# Interface variants of an antibody Fv against a BON domain-containing protein

The starting design is an antibody Fv modelled against a largely helical surface of a BON domain-containing protein from Burkholderiaceae.

Target sequence: MPGRAEGDREQRPAATTDLSAEKTKQSVSDSAITTKVKTTLLATKDLKSTGIHVKTRNGTVNLSGSVPTKEQHQLAVDTTRSAEGVSSVNDKLKVLSR

Starting design: VH: QVQLQESGPGLVKPSETLSLTCTVSGFPVIDGFHHWVRQAPGKGLEWLGVIAPLLSTKYNTPFTSRLTISVDTSKNQFSLKLSSVTAADTAVYYCARLSLSALDHWGQGTLVTVSS VL: EIVLTQSPDFQSVTPKEKVTITCRASQSVNKKLHWYQQKPDQSPKLLIKHASELESGIPSRFSGSGSGTDFTLTINSLEAEDAATYYCQQTQSFPVTFGQGTKLEIK

Predicted complex (target, then binder):
Amino acid sequence: MPGRAEGDREQRPAATTDLSAEKTKQSVSDSAITTKVKTTLLATKDLKSTGIHVKTRNGTVNLSGSVPTKEQHQLAVDTTRSAEGVSSVNDKLKVLSR
Amino acid sequence: QVQLQESGPGLVKPSETLSLTCTVSGFPVIDGFHHWVRQAPGKGLEWLGVIAPLLSTKYNTPFTSRLTISVDTSKNQFSLKLSSVTAADTAVYYCARLSLSALDHWGQGTLVTVSS
Amino acid sequence: EIVLTQSPDFQSVTPKEKVTITCRASQSVNKKLHWYQQKPDQSPKLLIKHASELESGIPSRFSGSGSGTDFTLTINSLEAEDAATYYCQQTQSFPVTFGQGTKLEIK
């Protein structure tokens, strides 16, 4: 099971890499990251997250959809970036102000 | 009105743990993104890590095995512990807070010297 | 890790002149690039956020521009109190990184 909580330092060397196993491991890690980000955004104080879509590819989280304010936009990005396992964030959120 | 102030010992022996506390005023510590940054004498700024709301942490790669950042909500403080220090850990240590963007509030900094 | 390279490392400048400092990122940081001023024995002070947004209370002679990998901090009509070391910082990716710094001195 991959553990990305504390930064990767040592990975098991593999003389003949099983590309199928490596691909599966990354896919599970991306799914876990998406779930963690979604639950973190829902739990975040002062953030209306119901309009936010989250998708993770190769450790990069894509945020799309909308938030009501510029302050919530920055909060959503900061919260996502700080979540466990996130390497970078591709910010495509829009502010739909009233 | 937000203020941050570092506190802790200025001298730490090699192989021991450096421990600092940042007291936050004017803002609940649990609601912010709280950073530690250090600066060795005559050198540039080095980011150490952050603790986010809901207490997730990210640490700079060289420090992942030695660094712990934590929060004490009852005292409105966050803290740094850096284990197994050497002379290379001698630096001014700053606590800082992200508001809505970059690091817009900084403590005054505290010099920590690692010496026998 | 995203490396930020500033240029120049050091510059001696005459008051009232225009000063330009550059920051080049090893990969795109979009607009998540920020500028700090640090005077001797002081904490860093935020000047510019998100490449070009002037922080409240910072004189309008400071400005920033750029996106992606190439960024510029400009000081229009340098003042004596602007003698300091300037750092760029990216927050696009962890770890957060700073440039090596640019020291400005007054001739």

Binder residues are labelled HC (heavy chain) or LC (light chain), and unlabelled residues belong to the target. Numbering is sequential along each chain and follows no antibody scheme.

HC Phe33 lies against Leu75, Asp78, Thr79 and Ser82 on the helix at the centre of the site. Along the same helix, HC Leu98 meets Asp78, HC Leu100 meets Glu71 and Gln74, and LC Phe94 covers Arg81 and Ser82. LC His50 hydrogen-bonds to Gln74, and LC Glu53 pairs with Lys70. At the helix end and beyond, HC Ser56, HC Lys58 and LC Gln92 hydrogen-bond to the target backbone. To one side, HC Leu54 rests on Thr40 and Ala43, and HC Asp31 forms a salt bridge with Lys45.

All structures and binding effects described here are computed rather than measured. Each candidate is built on the current lead and compared with it.

## LC F94W

The LC F94W variant is predicted to bind better and becomes the current lead. In CDR-L3, phenylalanine lies against Arg81 and Ser82. Tryptophan lies against Arg81 and Ser87, hydrogen-bonds to the Arg81 backbone, and pairs its own backbone with that of Ser87. The indole probably suits this site because it combines a broad surface with a hydrogen-bond donor.

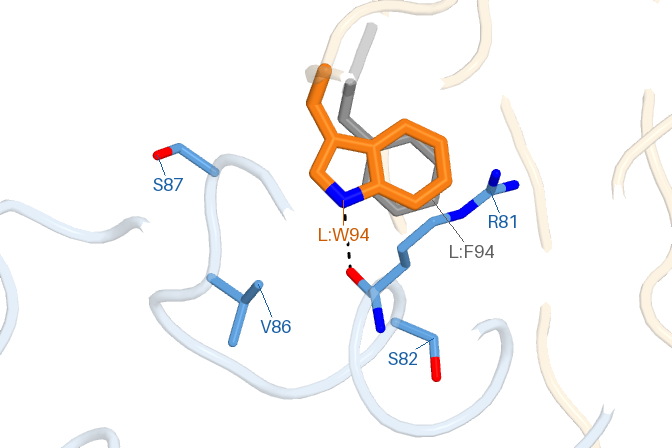
LC F94W is shown near Arg81, Ser82, Val86 and Ser87, with the old side chain gray, the new one orange and target residues blue. Each close-up shows one of several predicted models, with close polar atoms joined by dashes; only those that persist from model to model count as bonds in the text.

## HC D31L

With HC D31L present, the binder's hold is expected to loosen sharply, and the lead stands. Leucine cannot replace the salt bridge from this CDR-H1 aspartate to Lys45. The variant has no reliably modelled position on the target, which suggests that the charge pair helps to orient the Fv.

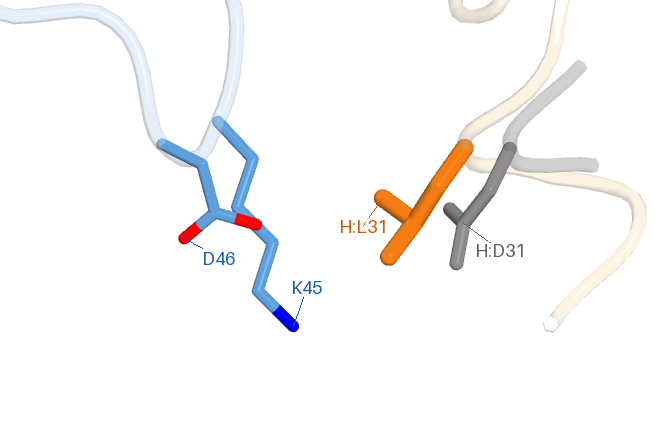
HC D31L is shown with Lys45 and Asp46.

## HC K58W

The modelled interface after HC K58W is far less stable, so lysine stays. This CDR-H2 lysine runs along Ser82 and hydrogen-bonds to the backbone of Ala83 and Val86. With tryptophan, the arrangement of the complex becomes uncertain. A rigid ring probably cannot reach into the loop as a flexible amine does.

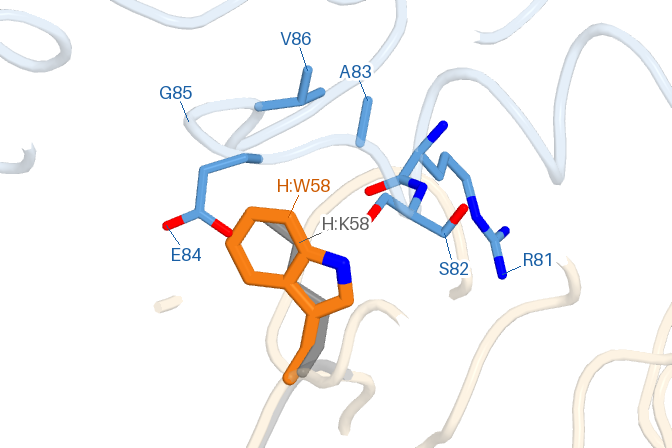
HC K58W, laid onto the earlier design's pose, is shown beside the target stretch from Arg81 to Val86.

## HC S56A

The HC S56A variant brings no predicted gain or loss and is not carried forward. The CDR-H2 serine hydrogen-bonds to the Ser82 backbone, whereas alanine only grazes that residue. The bond apparently adds little, perhaps because water can replace it.

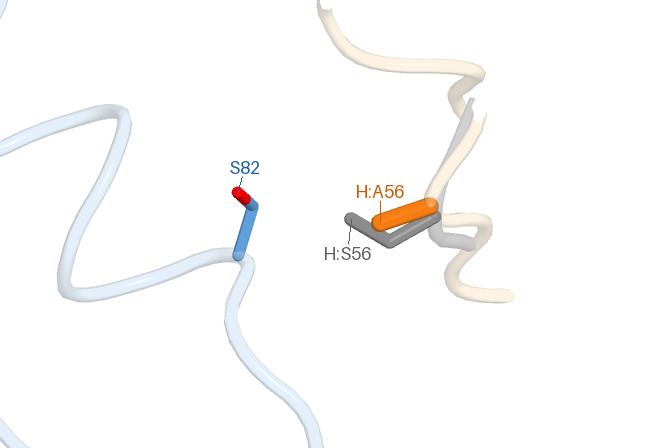
HC S56A is shown with Ser82.

## LC K32Y

Provided LC K32Y is present, the hold is predicted to tighten, and this candidate becomes the lead. The CDR-L1 lysine forms a salt bridge with Asp91. In a shifted pose, tyrosine hydrogen-bonds to Asp91 and rests against both it and Arg81. Keeping a polar link while adding ring surface seems to outweigh the lost charge pair.

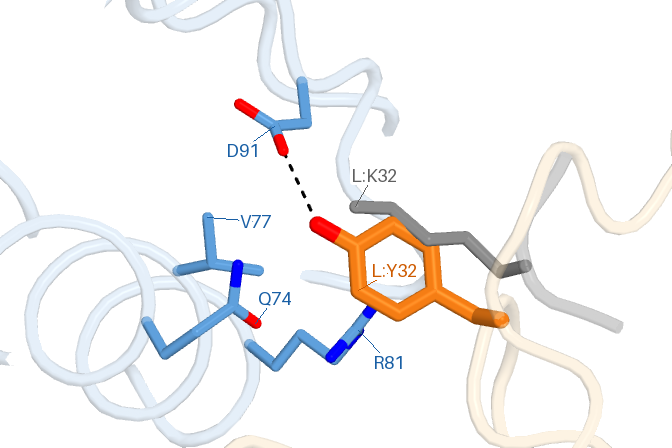
LC K32Y is shown with Gln74, Val77, Arg81 and Asp91.

## HC S101E

After HC S101E, the interface is predicted to be less stable, and the mutation is dropped. This CDR-H3 serine hydrogen-bonds to Gln74, Asp78 and Arg81, and its backbone also bonds to Asp78. Glutamate pairs with Arg81 but brings a negative charge close to Asp78. The binder shifts, separating HC Phe33 from Leu75, HC Leu98 from Asp78 and LC His50 from Gln74. Repulsion and extra length may both contribute.

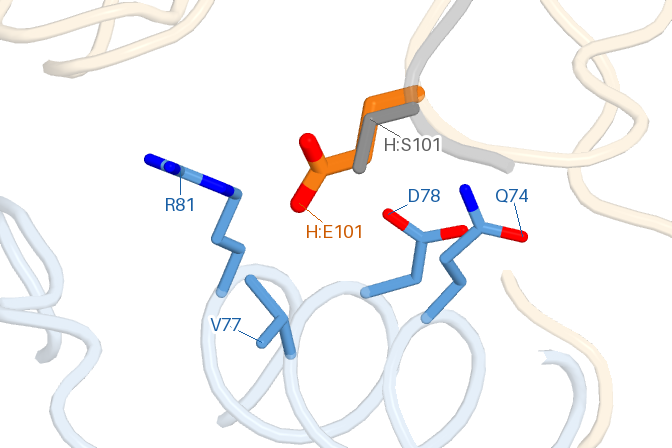
HC S101E is shown with Gln74, Val77, Asp78 and Arg81.

## HC S101N

The HC S101N variant is predicted to bind worse and is set aside. Asparagine loses the serine's hydrogen bonds and merely brushes Gln74. As the pose changes, HC Leu54 gains contact with Ala43 and LC His50 loses its packing against Gln74. Since a neutral replacement also does poorly, the position probably depends on a small side chain with a well-placed hydroxyl.

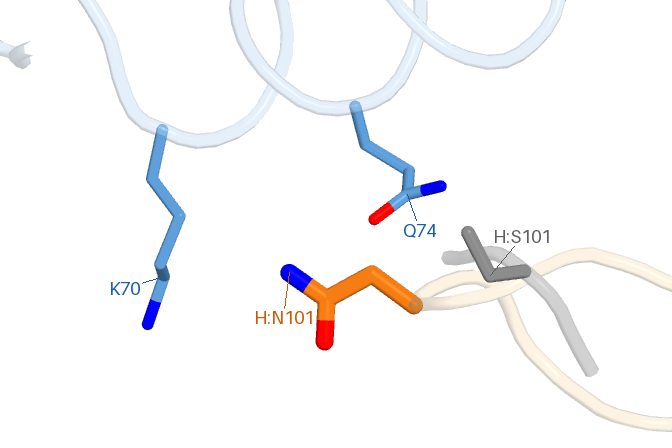
HC S101N is shown with Lys70 and Gln74, with the old binder laid onto the new pose.

## HC L100R

With HC L100R, the predicted hold is about unchanged, and the lead stands. Arginine keeps this CDR-H3 leucine's contact with Gln74 and adds a salt bridge to Glu71. The pose shifts, moving LC Tyr32 from Arg81 to Val77. The cost of desolvating and ordering arginine may cancel the benefit of its charge pair.

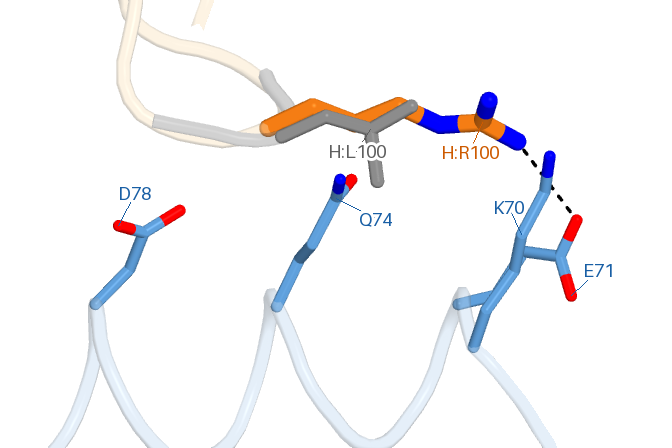
HC L100R is shown with Lys70, Glu71, Gln74 and Asp78.

## HC I51Y

The computed interface after HC I51Y is less stable, so isoleucine is retained. Neither residue at this CDR-H2 position touches the target consistently, yet the pose shifts and the HC Leu100 backbone gains a hydrogen bond to Asp78. These contacts do not explain the decline, although the larger ring could disturb the loop from within.

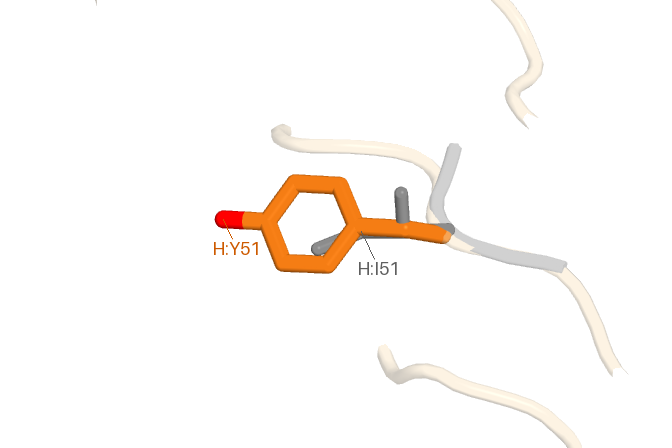
HC I51Y is shown with the old binder laid onto the new pose and no target residue near enough to draw.

## HC L54V + LC Y32D

The HC L54V + LC Y32D variant is expected to bind worse, and both mutations are dropped. Valine preserves the CDR-H2 leucine's contact with Thr40. Aspartate trades the tyrosine's packing and its hydrogen bond to Asp91 for a salt bridge with Arg81. In the shifted pose, HC Phe33 leaves Leu75 and HC Ser101 loses a hydrogen bond to Asp78. Losing the ring is a plausible cause, but neither mutation is tested alone.

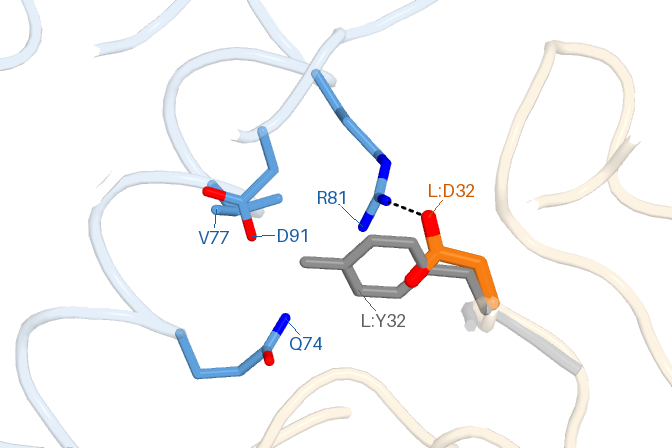
LC Y32D is shown with Gln74, Val77, Arg81 and Asp91.

## LC V96F

Provided LC V96F is present, the modelled hold tightens, and the mutation joins the lead. Valine at this CDR-L3 position makes no lasting target contact, whereas phenylalanine reaches Arg81. LC Tyr32 meanwhile exchanges Arg81 for Val77. The new ring probably fills space beside the arginine, whose flat guanidinium group and aliphatic stem both suit aromatic neighbours.

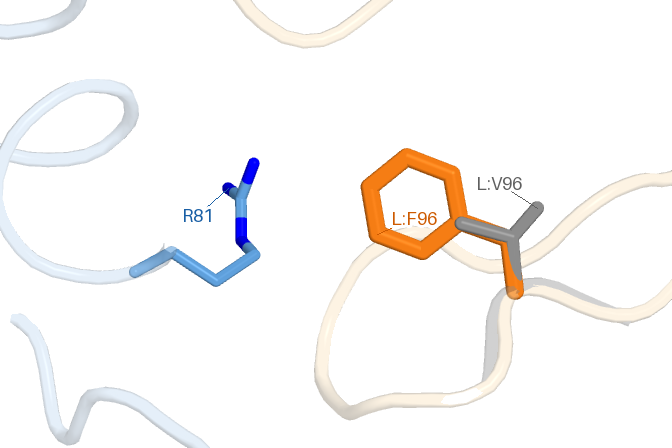
LC V96F is shown with Arg81.

## HC F33N + LC Y32S

After HC F33N + LC Y32S, the predicted interface is less stable, and the lead stands. Asparagine replaces the CDR-H1 phenylalanine's broad contact along the helix with a hydrogen bond to Ser82. Serine loses the tyrosine's contacts with Val77 and Asp91, and the salt bridge from HC Asp31 to Lys45 also disappears. Reduced aromatic surface is the likely cause, though the effect cannot be divided between the mutations.

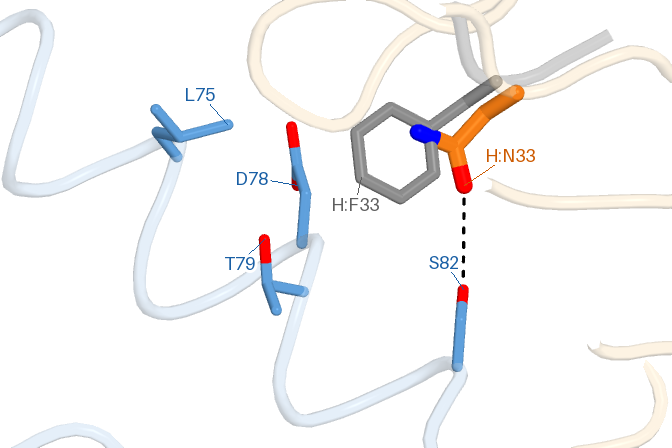
HC F33N is shown with Leu75, Asp78, Thr79 and Ser82.

## HC F33V

The HC F33V variant is predicted to bind far worse and is discarded. Phenylalanine spans Leu75, Asp78, Thr79 and Ser82, while valine reaches only Asp78. HC Asp31 again loses Lys45. Hydrophobic character alone thus seems insufficient without the reach to span adjacent helical turns. The contacts leave unclear why this candidate suffers more than the preceding double mutant.

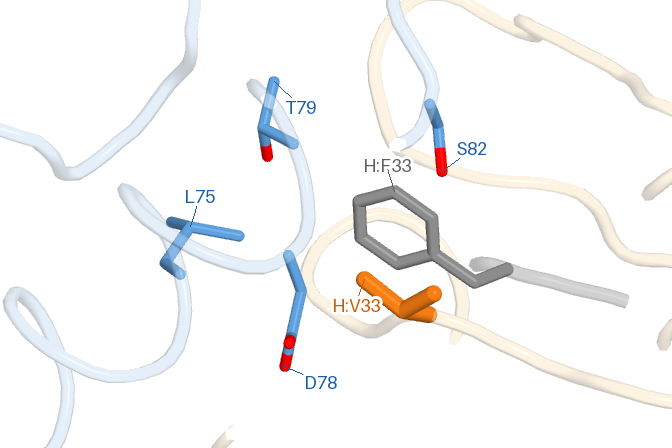
HC F33V is shown with Leu75, Asp78, Thr79 and Ser82.

## LC Q92Y + LC W94V

With LC Q92Y + LC W94V, the hold is expected to loosen greatly, and neither mutation is kept. Tyrosine gives up the glutamine's hydrogen bond to the Val89 backbone, instead touching Ser88 and bonding to Arg81 through its own backbone. Valine still meets Arg81 but loses the tryptophan's hydrogen bonds and its contact with Ser87. Elsewhere, HC Leu54 reaches Ala43, and HC Lys58 and LC Ser93 bond to the backbones of Arg81 and Ser87, respectively. These gains apparently cannot replace the earlier fit of CDR-L3, although either mutation could be responsible.

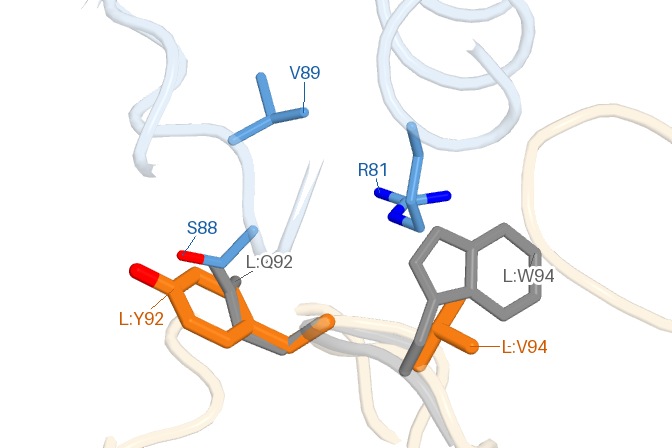
LC Q92Y + LC W94V is shown with Arg81, Ser88 and Val89, with the old binder laid onto the new pose.

## HC L98N

The modelled interface after HC L98N is much less stable, so leucine stays. This CDR-H3 leucine rests against Asp78, and asparagine hydrogen-bonds to it instead. The new bond probably fails to repay the lost nonpolar packing and the cost of burying an amide.

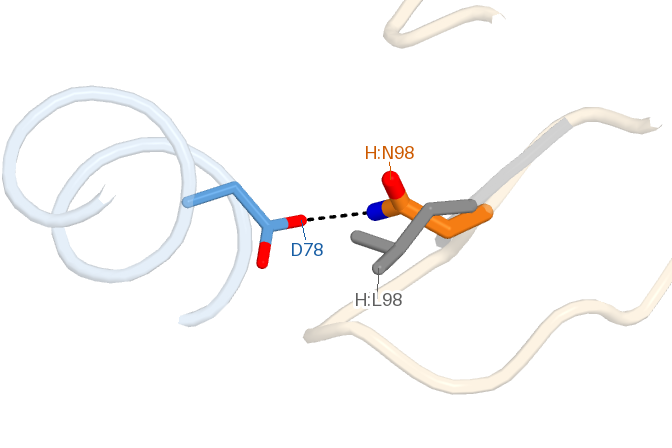
HC L98N is shown with Asp78, with the old binder laid onto the new pose.

## HC H34W

The HC H34W variant is predicted to bind about as well as the lead and is not adopted. Neither histidine nor tryptophan at this CDR-H1 position keeps contact with the target, which may explain why the added bulk matters little.

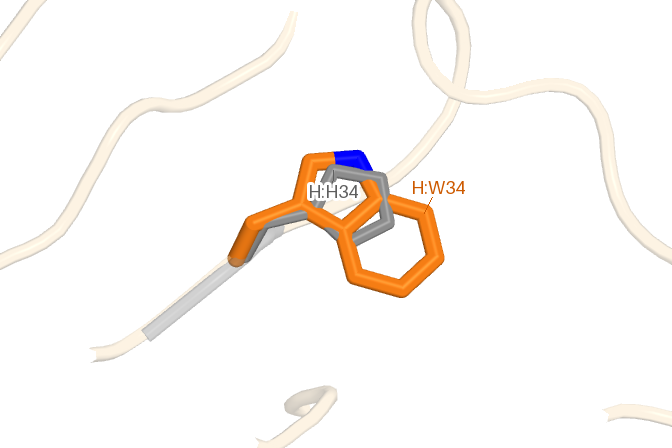
HC H34W is shown with no target residue near enough to draw.

## HC L100S + HC L103F

Provided HC L100S + HC L103F is present, the hold is predicted to tighten, and both CDR-H3 mutations enter the lead. Serine stays against Gln74 as leucine did, adds a hydrogen bond to it, and bonds to Asp78 through its backbone. HC Ser101 gives up its own bond to Gln74, and LC His50 no longer rests on that residue. Neither leucine nor phenylalanine at HC position 103 steadily touches the target. The gain could come from the new bonds, from internal support of the loop by the ring, or from both.

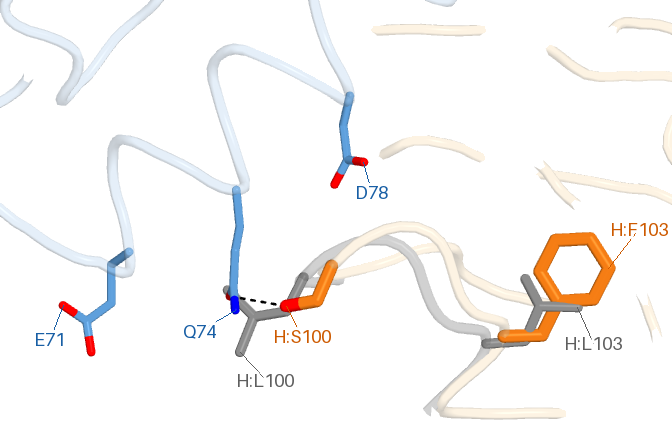
HC L100S + HC L103F is shown with Glu71, Gln74 and Asp78.

## LC F94W + LC K32Y + LC V96F + HC L100S + HC L103F

The best design of the series carries all the retained mutations. Its interface is modelled with confidence, and it is predicted to bind far better than the starting design.

Final design: VH: QVQLQESGPGLVKPSETLSLTCTVSGFPVIDGFHHWVRQAPGKGLEWLGVIAPLLSTKYNTPFTSRLTISVDTSKNQFSLKLSSVTAADTAVYYCARLSSSAFDHWGQGTLVTVSS VL: EIVLTQSPDFQSVTPKEKVTITCRASQSVNKYLHWYQQKPDQSPKLLIKHASELESGIPSRFSGSGSGTDFTLTINSLEAEDAATYYCQQTQSWPFTFGQGTKLEIK

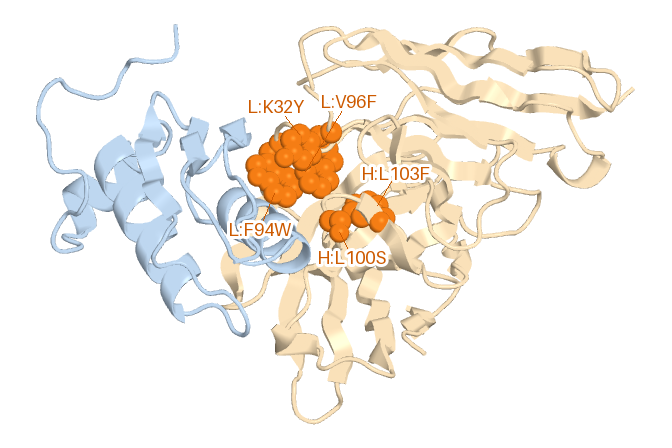
The whole final complex is shown with the target pale blue, the binder pale orange and the side chains that differ from the start as orange spheres.

## What the predictions favor

The predictions favor large aromatic and nonpolar side chains around the central helix. HC Phe33 spans its turns, HC Leu98 covers Asp78, LC Trp94 and LC Phe96 meet Arg81, and LC Tyr32 links Val77 and Asp91. They also favor closely fitted polar groups: a small hydroxyl at HC position 101 for Asp78 and Arg81, an acid at HC position 31 for Lys45, and a flexible donor at HC position 58 for the loop backbone. HC Ser100 and HC Phe103 are supported only as a pair, and the contribution of LC Gln92 is not isolated.

HC positions 34 and 56 tolerate the replacements tried, as does HC position 100 with arginine. The predictions disfavor shrinking the interface rings, enlarging HC Ser101, making HC Leu98 polar, replacing HC Asp31 with a nonpolar residue, and placing bulky rings at HC positions 51 or 58. On this surface, a new salt bridge or hydrogen bond is not expected to help when it costs well-fitted packing.